The target was a DUF2200 domain-containing protein from Lactobacillaceae, possibly a single domain of it.

Target sequence: MPKKDITQMYFNDIYPLYVKKVERKGHTQAEVDQIITWLTGYNQDSLRAILQNEITFEDFFNQAPKFNDQAKLITGTICGVKVENITDPLVQKIRYLDKLIDELAHNKQMAKILRH

Its binding site combined helices and loops, with hydrophobic side chains among many charged ones. The binder was a helical minibinder of 91 residues.

Starting binder sequence: SRKERLIDIIEYIMDQHLDQVEYELKERGISEKKVKKIMKKLKKFAKEIKEELKDLKFEELEEKAYEAFEILIERGIAKKLIKLILEEENQ

In silico complex, binder last:
Amino acid sequence: MPKKDITQMYFNDIYPLYVKKVERKGHTQAEVDQIITWLTGYNQDSLRAILQNEITFEDFFNQAPKFNDQAKLITGTICGVKVENITDPLVQKIRYLDKLIDELAHNKQMAKILRH
Amino acid sequence: SRKERLIDIIEYIMDQHLDQVEYELKERGISEKKVKKIMKKLKKFAKEIKEELKDLKFEELEEKAYEAFEILIERGIAKKLIKLILEEENQ
């Protein structure tokens, strides 16, 4: 069975699941937002506006004001793949976000999650 | 529809979890033959869950989406299933 195409799924559908994932581990929505704004260049106001609309992951990342160049330092596995080995740039950006949220859910320090 | 979107989310989460479980089994050095056997059982279980989703009310689906995200990915129902499968192989 072919896998669902994550690029065409809606960011506003998945975002609450990111928040729930980290809250169950004692973290906050603000920390999820900190990761997203760091990665994409959206700010709190633009992220809030985005979340009131149906926007695909493709459009979300393509419209990102300034995708963070430090994302290339993100390594490791998520969803059965090493993020550094993903060749499709859009899929890689989505998996970068998934990876960072997973790191927060596993109690990695924010200073280490936000690569520099 | 909202119901169809929620079903898609649940199925997406299940498929991502299955991929991660397969990766972790290989990283632990479990043989390819055992990995295939374990994944076949987990995929059969996932298929049964996917068929059940069609009959649930929207409110039940919403609760299942949150449970699937937590249980399958974070709290280890798959860990319990893997443990049970490995114990069965020891018989």
């Amino acid at each position: 069975m072919p896998k669902k195409d994550i690029t065409q799924m809606y960011f506003n559908d998945i975002y609450p699941l990111y928040v729930k994932k980290v809250e169950r581990k004692g973290h906050t929505q603000a920390e999820v937002d900190q990761i997203i704004t760091w990665l994409t260049g959206y700010n709190q106001d633009s992220l809030r506006a985005i979340l009131q609309n149906e926007i695909t992951f493709e459009d979300f990342f393509n419209q990102a004001p300034k995708f963070n160049d430090q994302a290339k330092l993100i390594t490791g596995t998520i969803c059965g793949v090493k993020v550094e080995n993903i060749t499709d740039p859009l899929v890689q950006k989505i998996r970068y976000l998934d990876k960072l949220i997973d790191e927060l859910a596993h109690n990695k320090q924010m200073a280490k999650i936000l690569r520099h | 529809s909202r119901k169809e979107r929620l079903i898609d989310i649940i199925e997406y989460i299940m498929d991502q979890h299955l991929d991660q479980v397969e990766y972790e089994l290989k990283e632990r050095g479990i043989s390819e033959k055992k990995v295939k056997k374990i994944m076949k059982k987990l995929k059969k279980f996932a298929k049964e869950i996917k068929e059940e989703l069609k009959d649930l009310k929207f409110e039940e689906l919403e609760e299942k989406a949150y449970e699937a995200f937590e249980i399958l990915i974070e709290r280890g129902i798959a860990k319990k299933l893997i443990k049970l499968i490995l114990e069965e192989e020891n018989q």

Binder helix 1 formed salt bridges with target Lys3, Lys4, Asp13 and Glu54 and reached the loop holding target Thr77 and Cys79. Helix 3 lay against target Leu17 and Arg24. Below, residues belong to the binder unless assigned to the target, and each mutant is compared with the baseline, the best design up to that point. All structures and binding effects were model predictions, and experiments might show otherwise.

The first mutant, p.Arg5Met + p.Asp8Ser, removed two charges from helix 1. Arg5 had rested on target Tyr10 and paired with target Asp13 and Glu54, while Asp8 had paired with target Lys4. Binding was expected to be weaker than the baseline's. No reliable placement emerged, plausibly because neutral side chains could not replace those salt bridges.

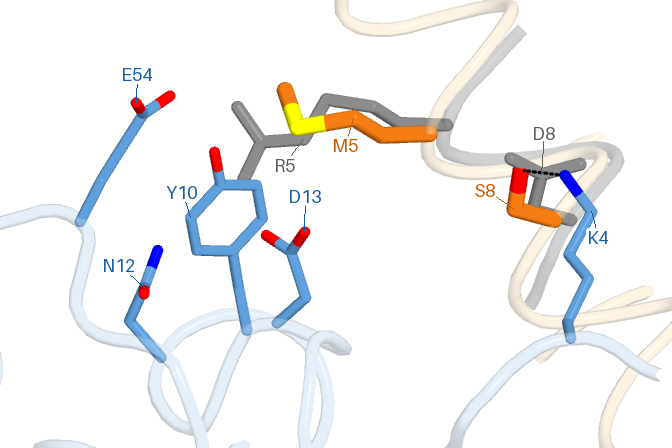
The p.Arg5Met + p.Asp8Ser edits near target Lys4, Tyr10, Asp13 and Glu54, with old side chains gray, new ones orange and target residues blue. These views use one predicted model apiece and draw its polar contacts as dashes; the discussion ignores those that don't recur across predictions.

In p.Glu11Phe + p.Glu67Met, helix 1's Glu11 had formed a salt bridge with target Lys4, whereas helix 3's Glu67 had no regular partner. This mutant was predicted to associate less readily than the baseline. Its position was uncertain, and losing an acid beside the lysine was one possible cause.

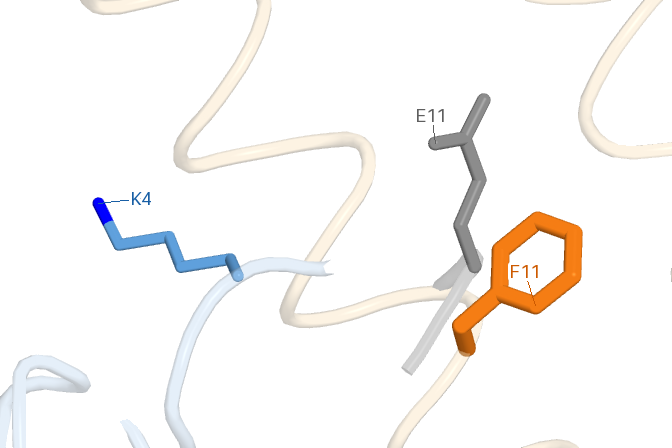
The p.Glu11Phe edit beside target Lys4.

Both edits in p.Glu70Asp + p.Ile73Leu lay in helix 3, where Glu70 had paired with target Arg24 and Ile73 had made no lasting contact. Predicted affinity went up, and this became the baseline. The binder shifted: Asp70 bridged target Lys21 and Arg24, with a backbone hydrogen bond to the former, and Leu73 settled against target Lys21 and Ile78. A shorter acid and a differently branched hydrophobe apparently fitted better together.

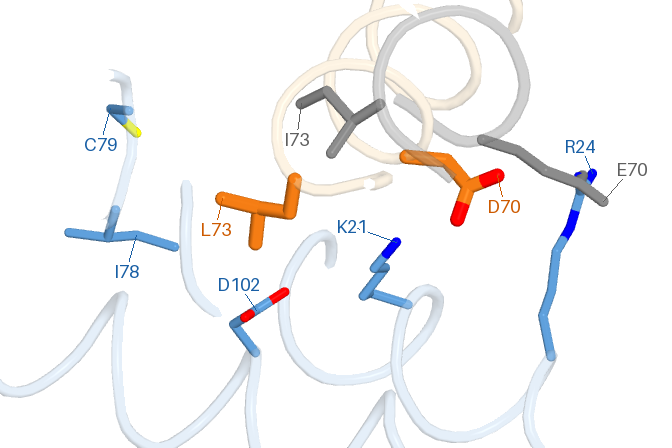
The p.Glu70Asp + p.Ile73Leu edits with target Lys21, Arg24 and Ile78.

Next, p.Glu74Asp shortened a loop acid that had paired with target Lys21 and Lys25. Computed affinity rose relative to the baseline, and the edit was kept. Asp74 retained only the bridge to target Lys25, but Gln16, Tyr23 and Tyr66 gained contacts with target Cys79, Thr77 and Leu17, respectively, as some others lapsed. The benefit may have come from this wider adjustment.

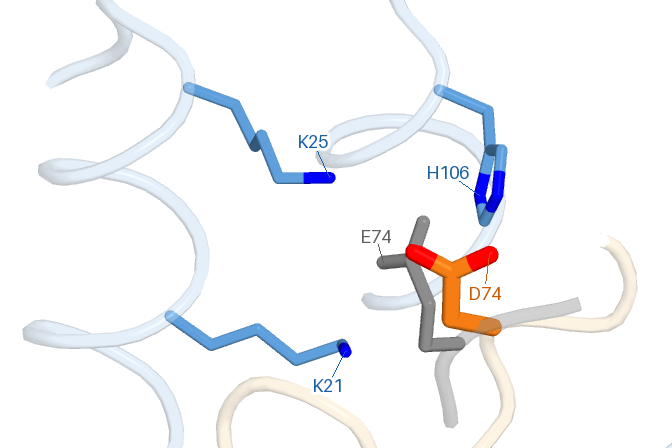
The p.Glu74Asp edit with target Lys21, Lys25 and His106.

In p.Ala65Tyr + p.Leu72Ile, on helix 3, Ala65 had grazed target Leu17, while Leu72 had touched target Cys79 and shared a backbone hydrogen bond with target Lys21. According to the prediction, the mutant bound worse than the baseline. Tyr65 reached target Leu17, but Tyr66 lost that contact and Ile72 disengaged. Isoleucine, which branches nearer the backbone, may have fitted poorly, or the tyrosines may have competed.

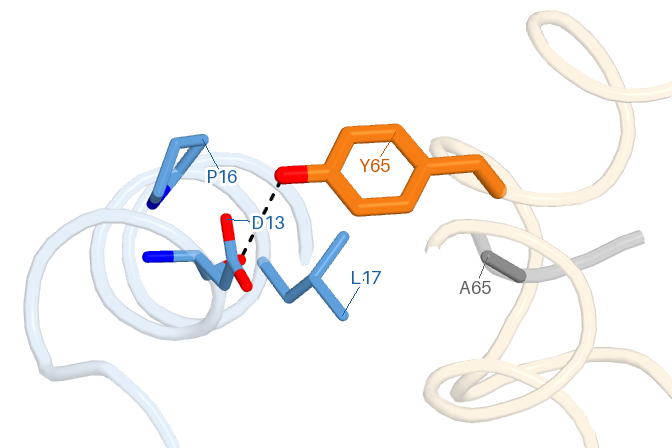
The p.Ala65Tyr edit with target Asp13, Pro16 and Leu17.

The mutant p.Arg5Glu + p.Asp19Glu reversed the charge facing target Asp13 and Glu54 and lengthened the helix 1 acid paired with target Lys3. Far weaker binding than the baseline's was expected. The model found no dependable arrangement, and repulsion between Glu5 and the two target acids was a likely contributor.

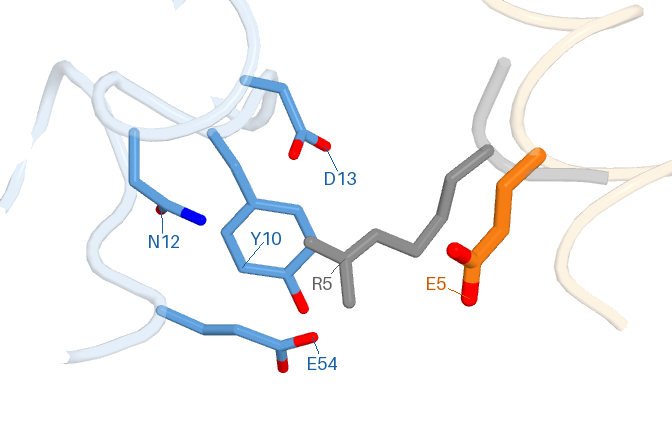
The p.Arg5Glu edit with target Tyr10, Asp13 and Glu54.

With p.Asp70Leu + p.Leu72Trp, the residues replaced had contacted target Arg24 and Cys79, respectively, and both had backbone hydrogen bonds with target Lys21. The modelled mutant associated far less readily than the baseline. Leu70 still touched target Arg24 but could not form a salt bridge, Trp72 lay against target Tyr18, and both hydrogen bonds vanished. Lost charge and added bulk could each have mattered.

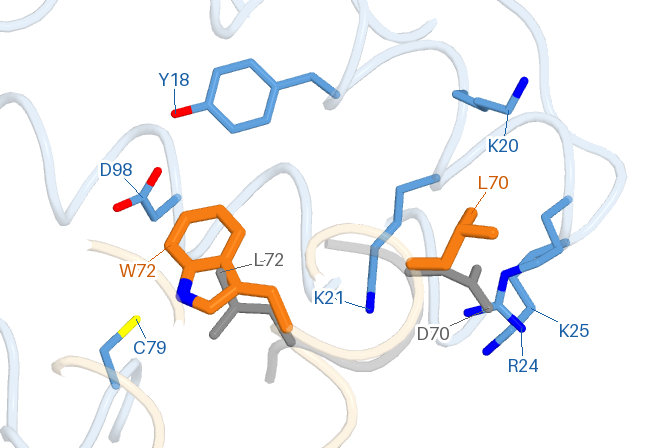
The p.Asp70Leu + p.Leu72Trp edits with target Tyr18, Lys21, Arg24 and Cys79.

In p.Asp15Pro + p.Gln16Leu + p.Leu73Val, Asp15 had touched target Lys3, Gln16 had met target Cys79 and Arg95, and Leu73 had lain against target Ile78 and Asp102. Predicted affinity went down. In a shifted complex, Pro15 and Leu16 met target Cys79, Val73 made a backbone hydrogen bond with target Arg24, and Tyr12 and residue 16 lost their hydrogen bonds to target Arg95. Proline, lacking a backbone amide hydrogen, may have distorted helix 1.

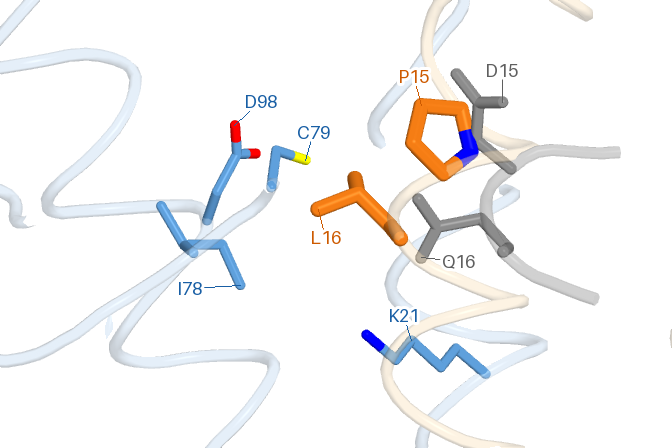
The p.Asp15Pro + p.Gln16Leu edits with target Ile78, Cys79 and Asp98, the old binder overlaid on the new pose.

The mutant p.Asp8Asn + p.Asp19Glu + p.Leu73Glu altered the acids paired with target Lys4 and Lys3, along with the leucine against target Ile78 and Asp102. Computed affinity fell steeply relative to the baseline. No convincing complex formed. Glu73 would have put a charge beside a hydrophobe and an acid, a plausible penalty on top of neutralizing Asp8.

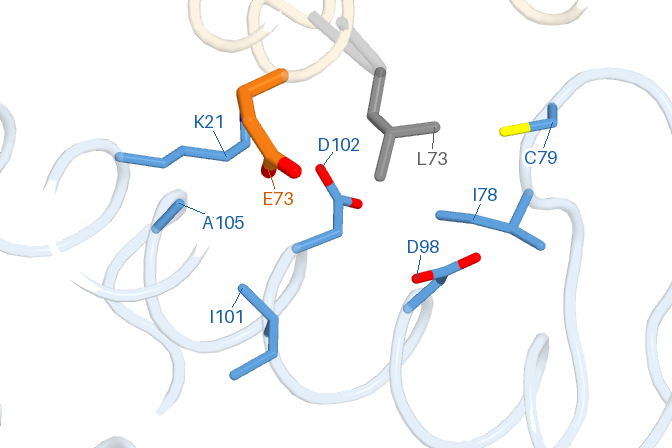
The p.Leu73Glu edit, overlaid on the earlier pose, with target Ile78, Asp98 and Asp102.

The single edit p.Asp15Val replaced a helix 1 acid resting against target Lys3. According to the prediction, it bound worse than the baseline. Val15 touched target Met1 instead, Glu11 lost its packing against target Lys4, and Tyr23 lost its hydrogen bond to target Thr77. An acid probably suited this lysine-bearing end of the target better.

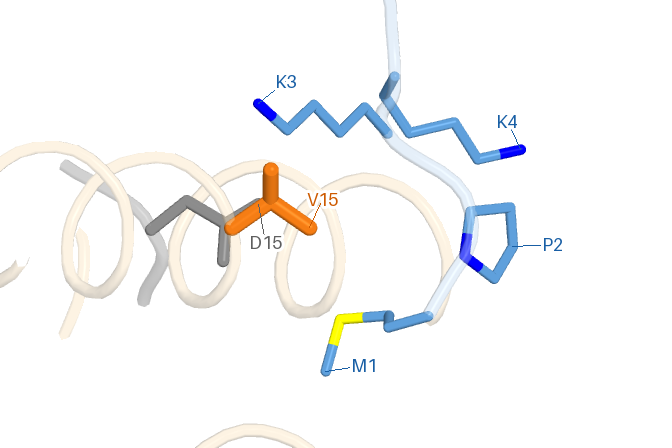
The p.Asp15Val edit with target Met1, Pro2, Lys3 and Lys4.

In p.Arg5Gly + p.Glu11Ile, Arg5 had bridged target Asp13 and Glu54, and Glu11 had paired with target Lys4. Binding was expected to be much weaker than the baseline's. The binder could not be placed with confidence. Neither replacement could form salt bridges, and glycine may also have loosened the helix.

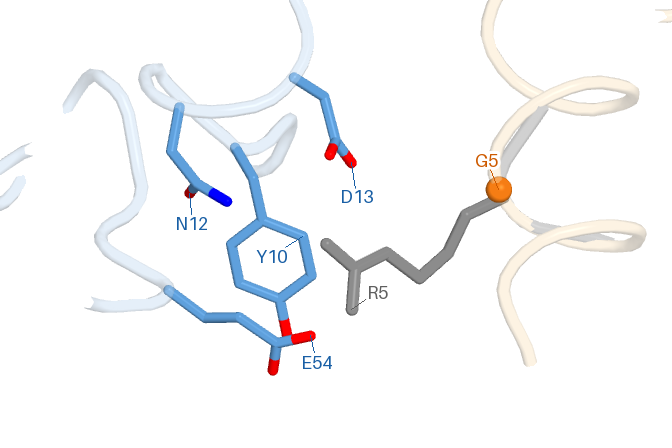
The p.Arg5Gly edit with target Tyr10, Asp13 and Glu54.

Then came p.Tyr23Ile + p.Ala65Glu + p.Tyr66Phe. Helix 1's Tyr23 had lain on target Thr77 and Gly80, hydrogen bonding to the former; Ala65 had brushed target Leu17; and Tyr66 had contacted target Leu17, Lys20 and Arg24. The mutant was predicted to associate far less readily than the baseline. With no trustworthy structure, the cause stayed open, though losing the ring against the target loop was a candidate.

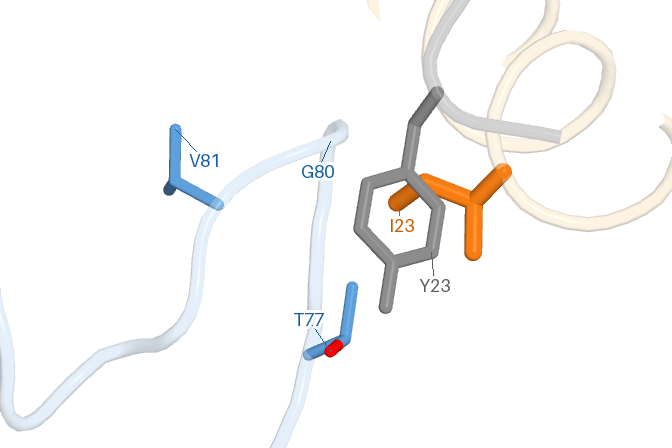
The p.Tyr23Ile edit with target Thr77, Gly80 and Val81.

The mutant p.Arg5Lys + p.Tyr66Gln kept a positive charge facing target Asp13 and Glu54 and removed the ring lying on target Leu17 and Lys20. Predicted affinity went sharply down. Yet Lys5 kept both salt bridges and Gln66 both packing partners, although hydrogen bonds to target Arg24 and Thr77 disappeared. The contacts hardly explained so large a drop; the broad, flat groups of arginine and tyrosine may have fitted more closely.

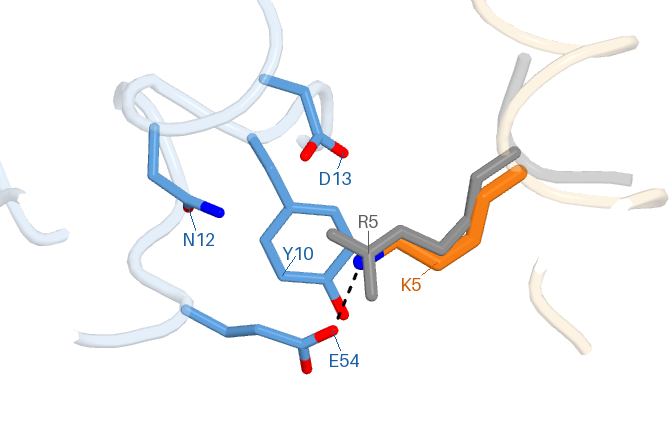
The p.Arg5Lys edit with target Tyr10, Asp13 and Glu54.

In p.Asp55His + p.Lys83Asp, on helices 2 and 4, neither original residue had consistently touched the target. Computed affinity rose, making this the baseline. The new residues also stayed clear of the interface. Elsewhere, Gln20 met target Gly80, Arg75 met target Thr77 and Asp70 regained its bridge to target Lys21, while other contacts lapsed. Any effect was presumably indirect, and the contacts did not reveal its origin.

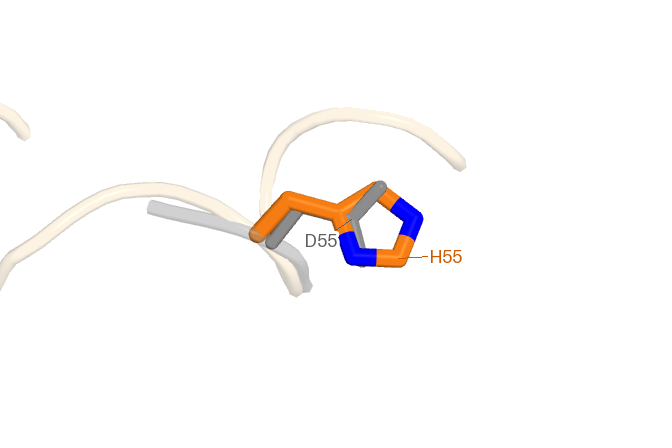
The p.Asp55His edit, with no target residue near enough to draw.

With p.Tyr23Arg + p.Asp70Glu, Tyr23 had rested on target Thr77 and Gly80, and Asp70 had paired with target Lys21. According to the prediction, the mutant bound worse than the baseline. Arg23 touched target Val81, Glu70 moved its salt bridge to target Arg24, and helix 1 lost bridges to target Lys3 and Lys4. Either the missing ring or the longer acid could have unsettled the fit.

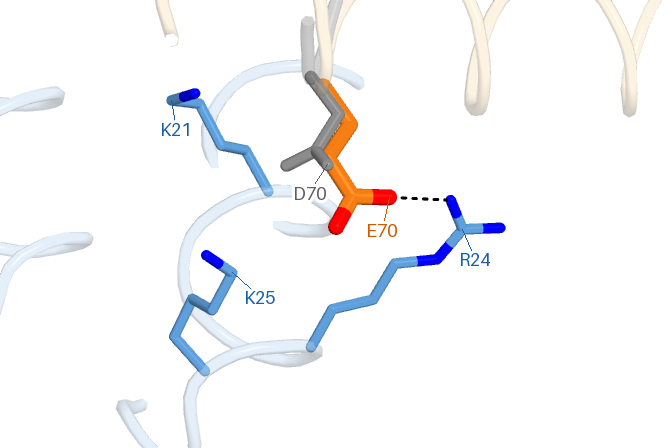
The p.Asp70Glu edit with target Lys21, Arg24 and Lys25.

In p.Asp15Pro + p.Lys47Met + p.Asp70Pro, Asp15 had skimmed target Lys3 and Lys4, helix 2's Lys47 had no regular partner, and Asp70 had bridged to target Lys21. Far weaker binding than the baseline's was expected. The binder moved, leaving Pro15 just reaching target Cys79, Pro70 on target Leu17 and Met47 unengaged. Replacing acids with prolines in both contacting helices probably disturbed shape and charge pairing alike.

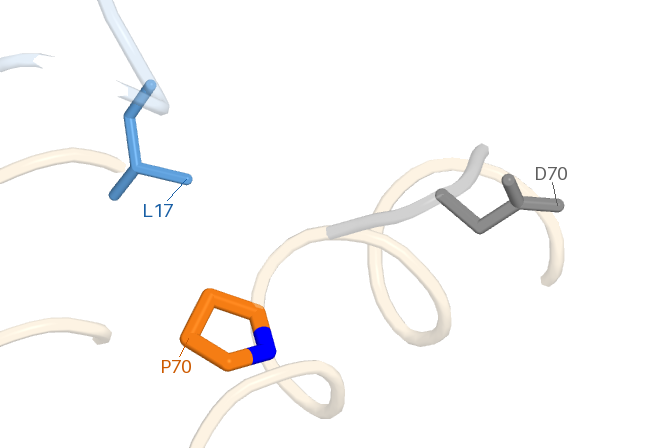
The p.Asp70Pro edit with target Leu17, the old binder overlaid on the new pose.

The mutant p.Ala65Glu + p.Tyr66Phe + p.Arg75Pro changed the alanine grazing target Leu17, the tyrosine on target Leu17 and Lys20, and the helix 4 arginine on target Thr77. It was predicted to associate more readily and became the baseline. Glu65 lay against target Leu17, Phe66 spread across target Leu17, Lys20, Lys21 and Arg24, and Pro75 met target Thr77, Ile78 and Asp102. Broader packing apparently outweighed the loss of Glu11's bridge to target Lys4, and proline is often tolerated at a helix's start. The first two edits had fared badly alongside p.Tyr23Ile, which cast suspicion on that edit, though the backgrounds differed.

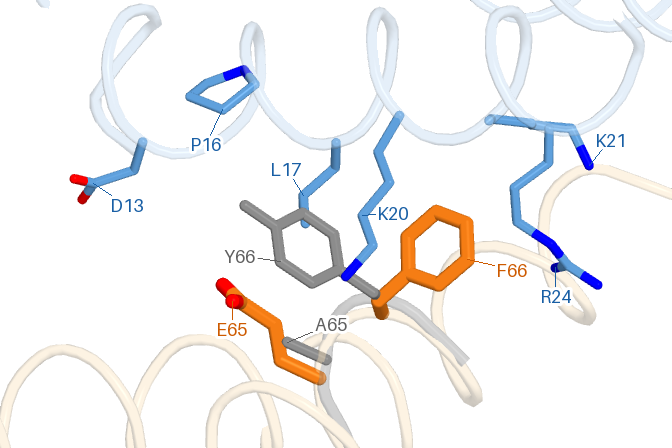
The p.Ala65Glu + p.Tyr66Phe edits with target Leu17, Lys20, Lys21 and Arg24.

Next, p.Phe66Glu + p.Leu72Asn put polar groups in place of that broadly packed ring and the leucine on target Cys79. Predicted affinity went far down. Glu66 formed a salt bridge with target Lys20 but lost the ring's other partners, Asn72 scarcely reached target Cys79, and Asp70 lost its bridge to target Lys21. The new charge pair seemingly could not repay the lost hydrophobic packing.

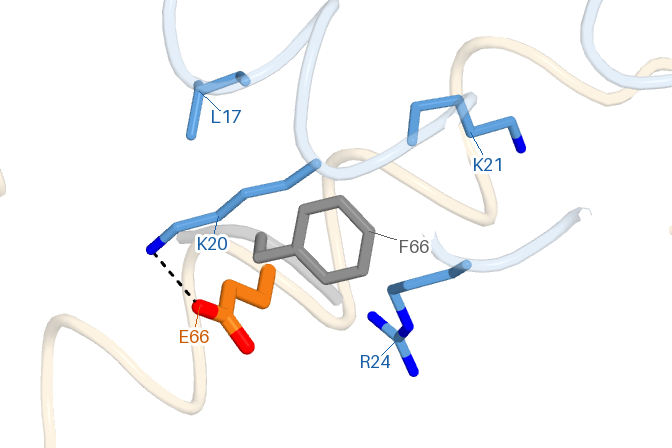
The p.Phe66Glu edit with target Leu17, Lys20, Lys21 and Arg24.

The edit p.Gln20Ala trimmed a helix 1 residue touching target Cys79 and Gly80. Computed affinity stayed about level, and the baseline was retained. Ala20 still reached target Cys79, though not target Gly80, and Phe66 lost contact with target Leu17. The glutamine's amide evidently added little.

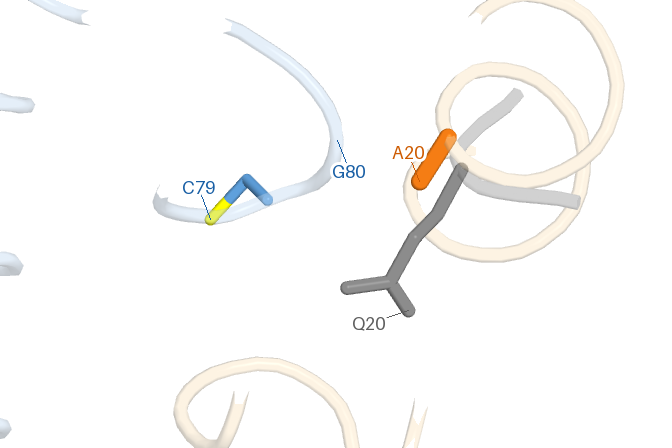
The p.Gln20Ala edit with target Cys79 and Gly80.

The best design overall therefore carried p.Asp55His + p.Ala65Glu + p.Tyr66Phe + p.Glu70Asp + p.Ile73Leu + p.Glu74Asp + p.Arg75Pro + p.Lys83Asp. It was predicted to bind far better than the starting design, with a confidently modelled interface.

Final binder sequence: SRKERLIDIIEYIMDQHLDQVEYELKERGISEKKVKKIMKKLKKFAKEIKEELKHLKFEELEEKEFEAFDILLDPGIAKKLIDLILEEENQ

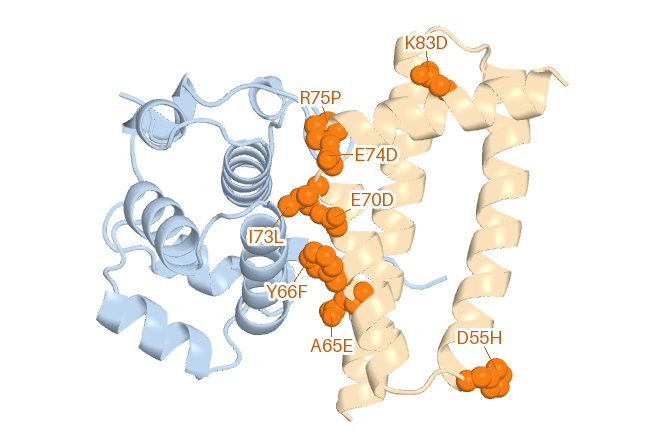
The whole final complex, with the target pale blue, the binder pale orange and side chains that differ from the start as orange spheres.

On helix 1, the predictions favored arginine at position 5 against target Tyr10, Asp13 and Glu54, and acids such as Asp8 and Asp15 toward the target's N-terminal lysines. Tyr12 and Gln16 hydrogen bonded to target Arg95, Tyr23 covered target Gly80 and Val81, and position 20 tolerated alanine.

Around helix 3, they favored aromatic rings at 66 and 69 over target Leu17, leucines at 72 and 73 by target Cys79 and Ile78, short acids at 70 and 74 by target Lys21, Arg24 and His106, and proline opening helix 4. Most of these preferences came from combined edits, and Tyr12 and Phe69 were never varied. The predictions argued against replacing Arg5, removing the acids facing target lysines, putting proline inside helices 1 or 3, and trading the packing at 66, 72 or 73 for acids or amides.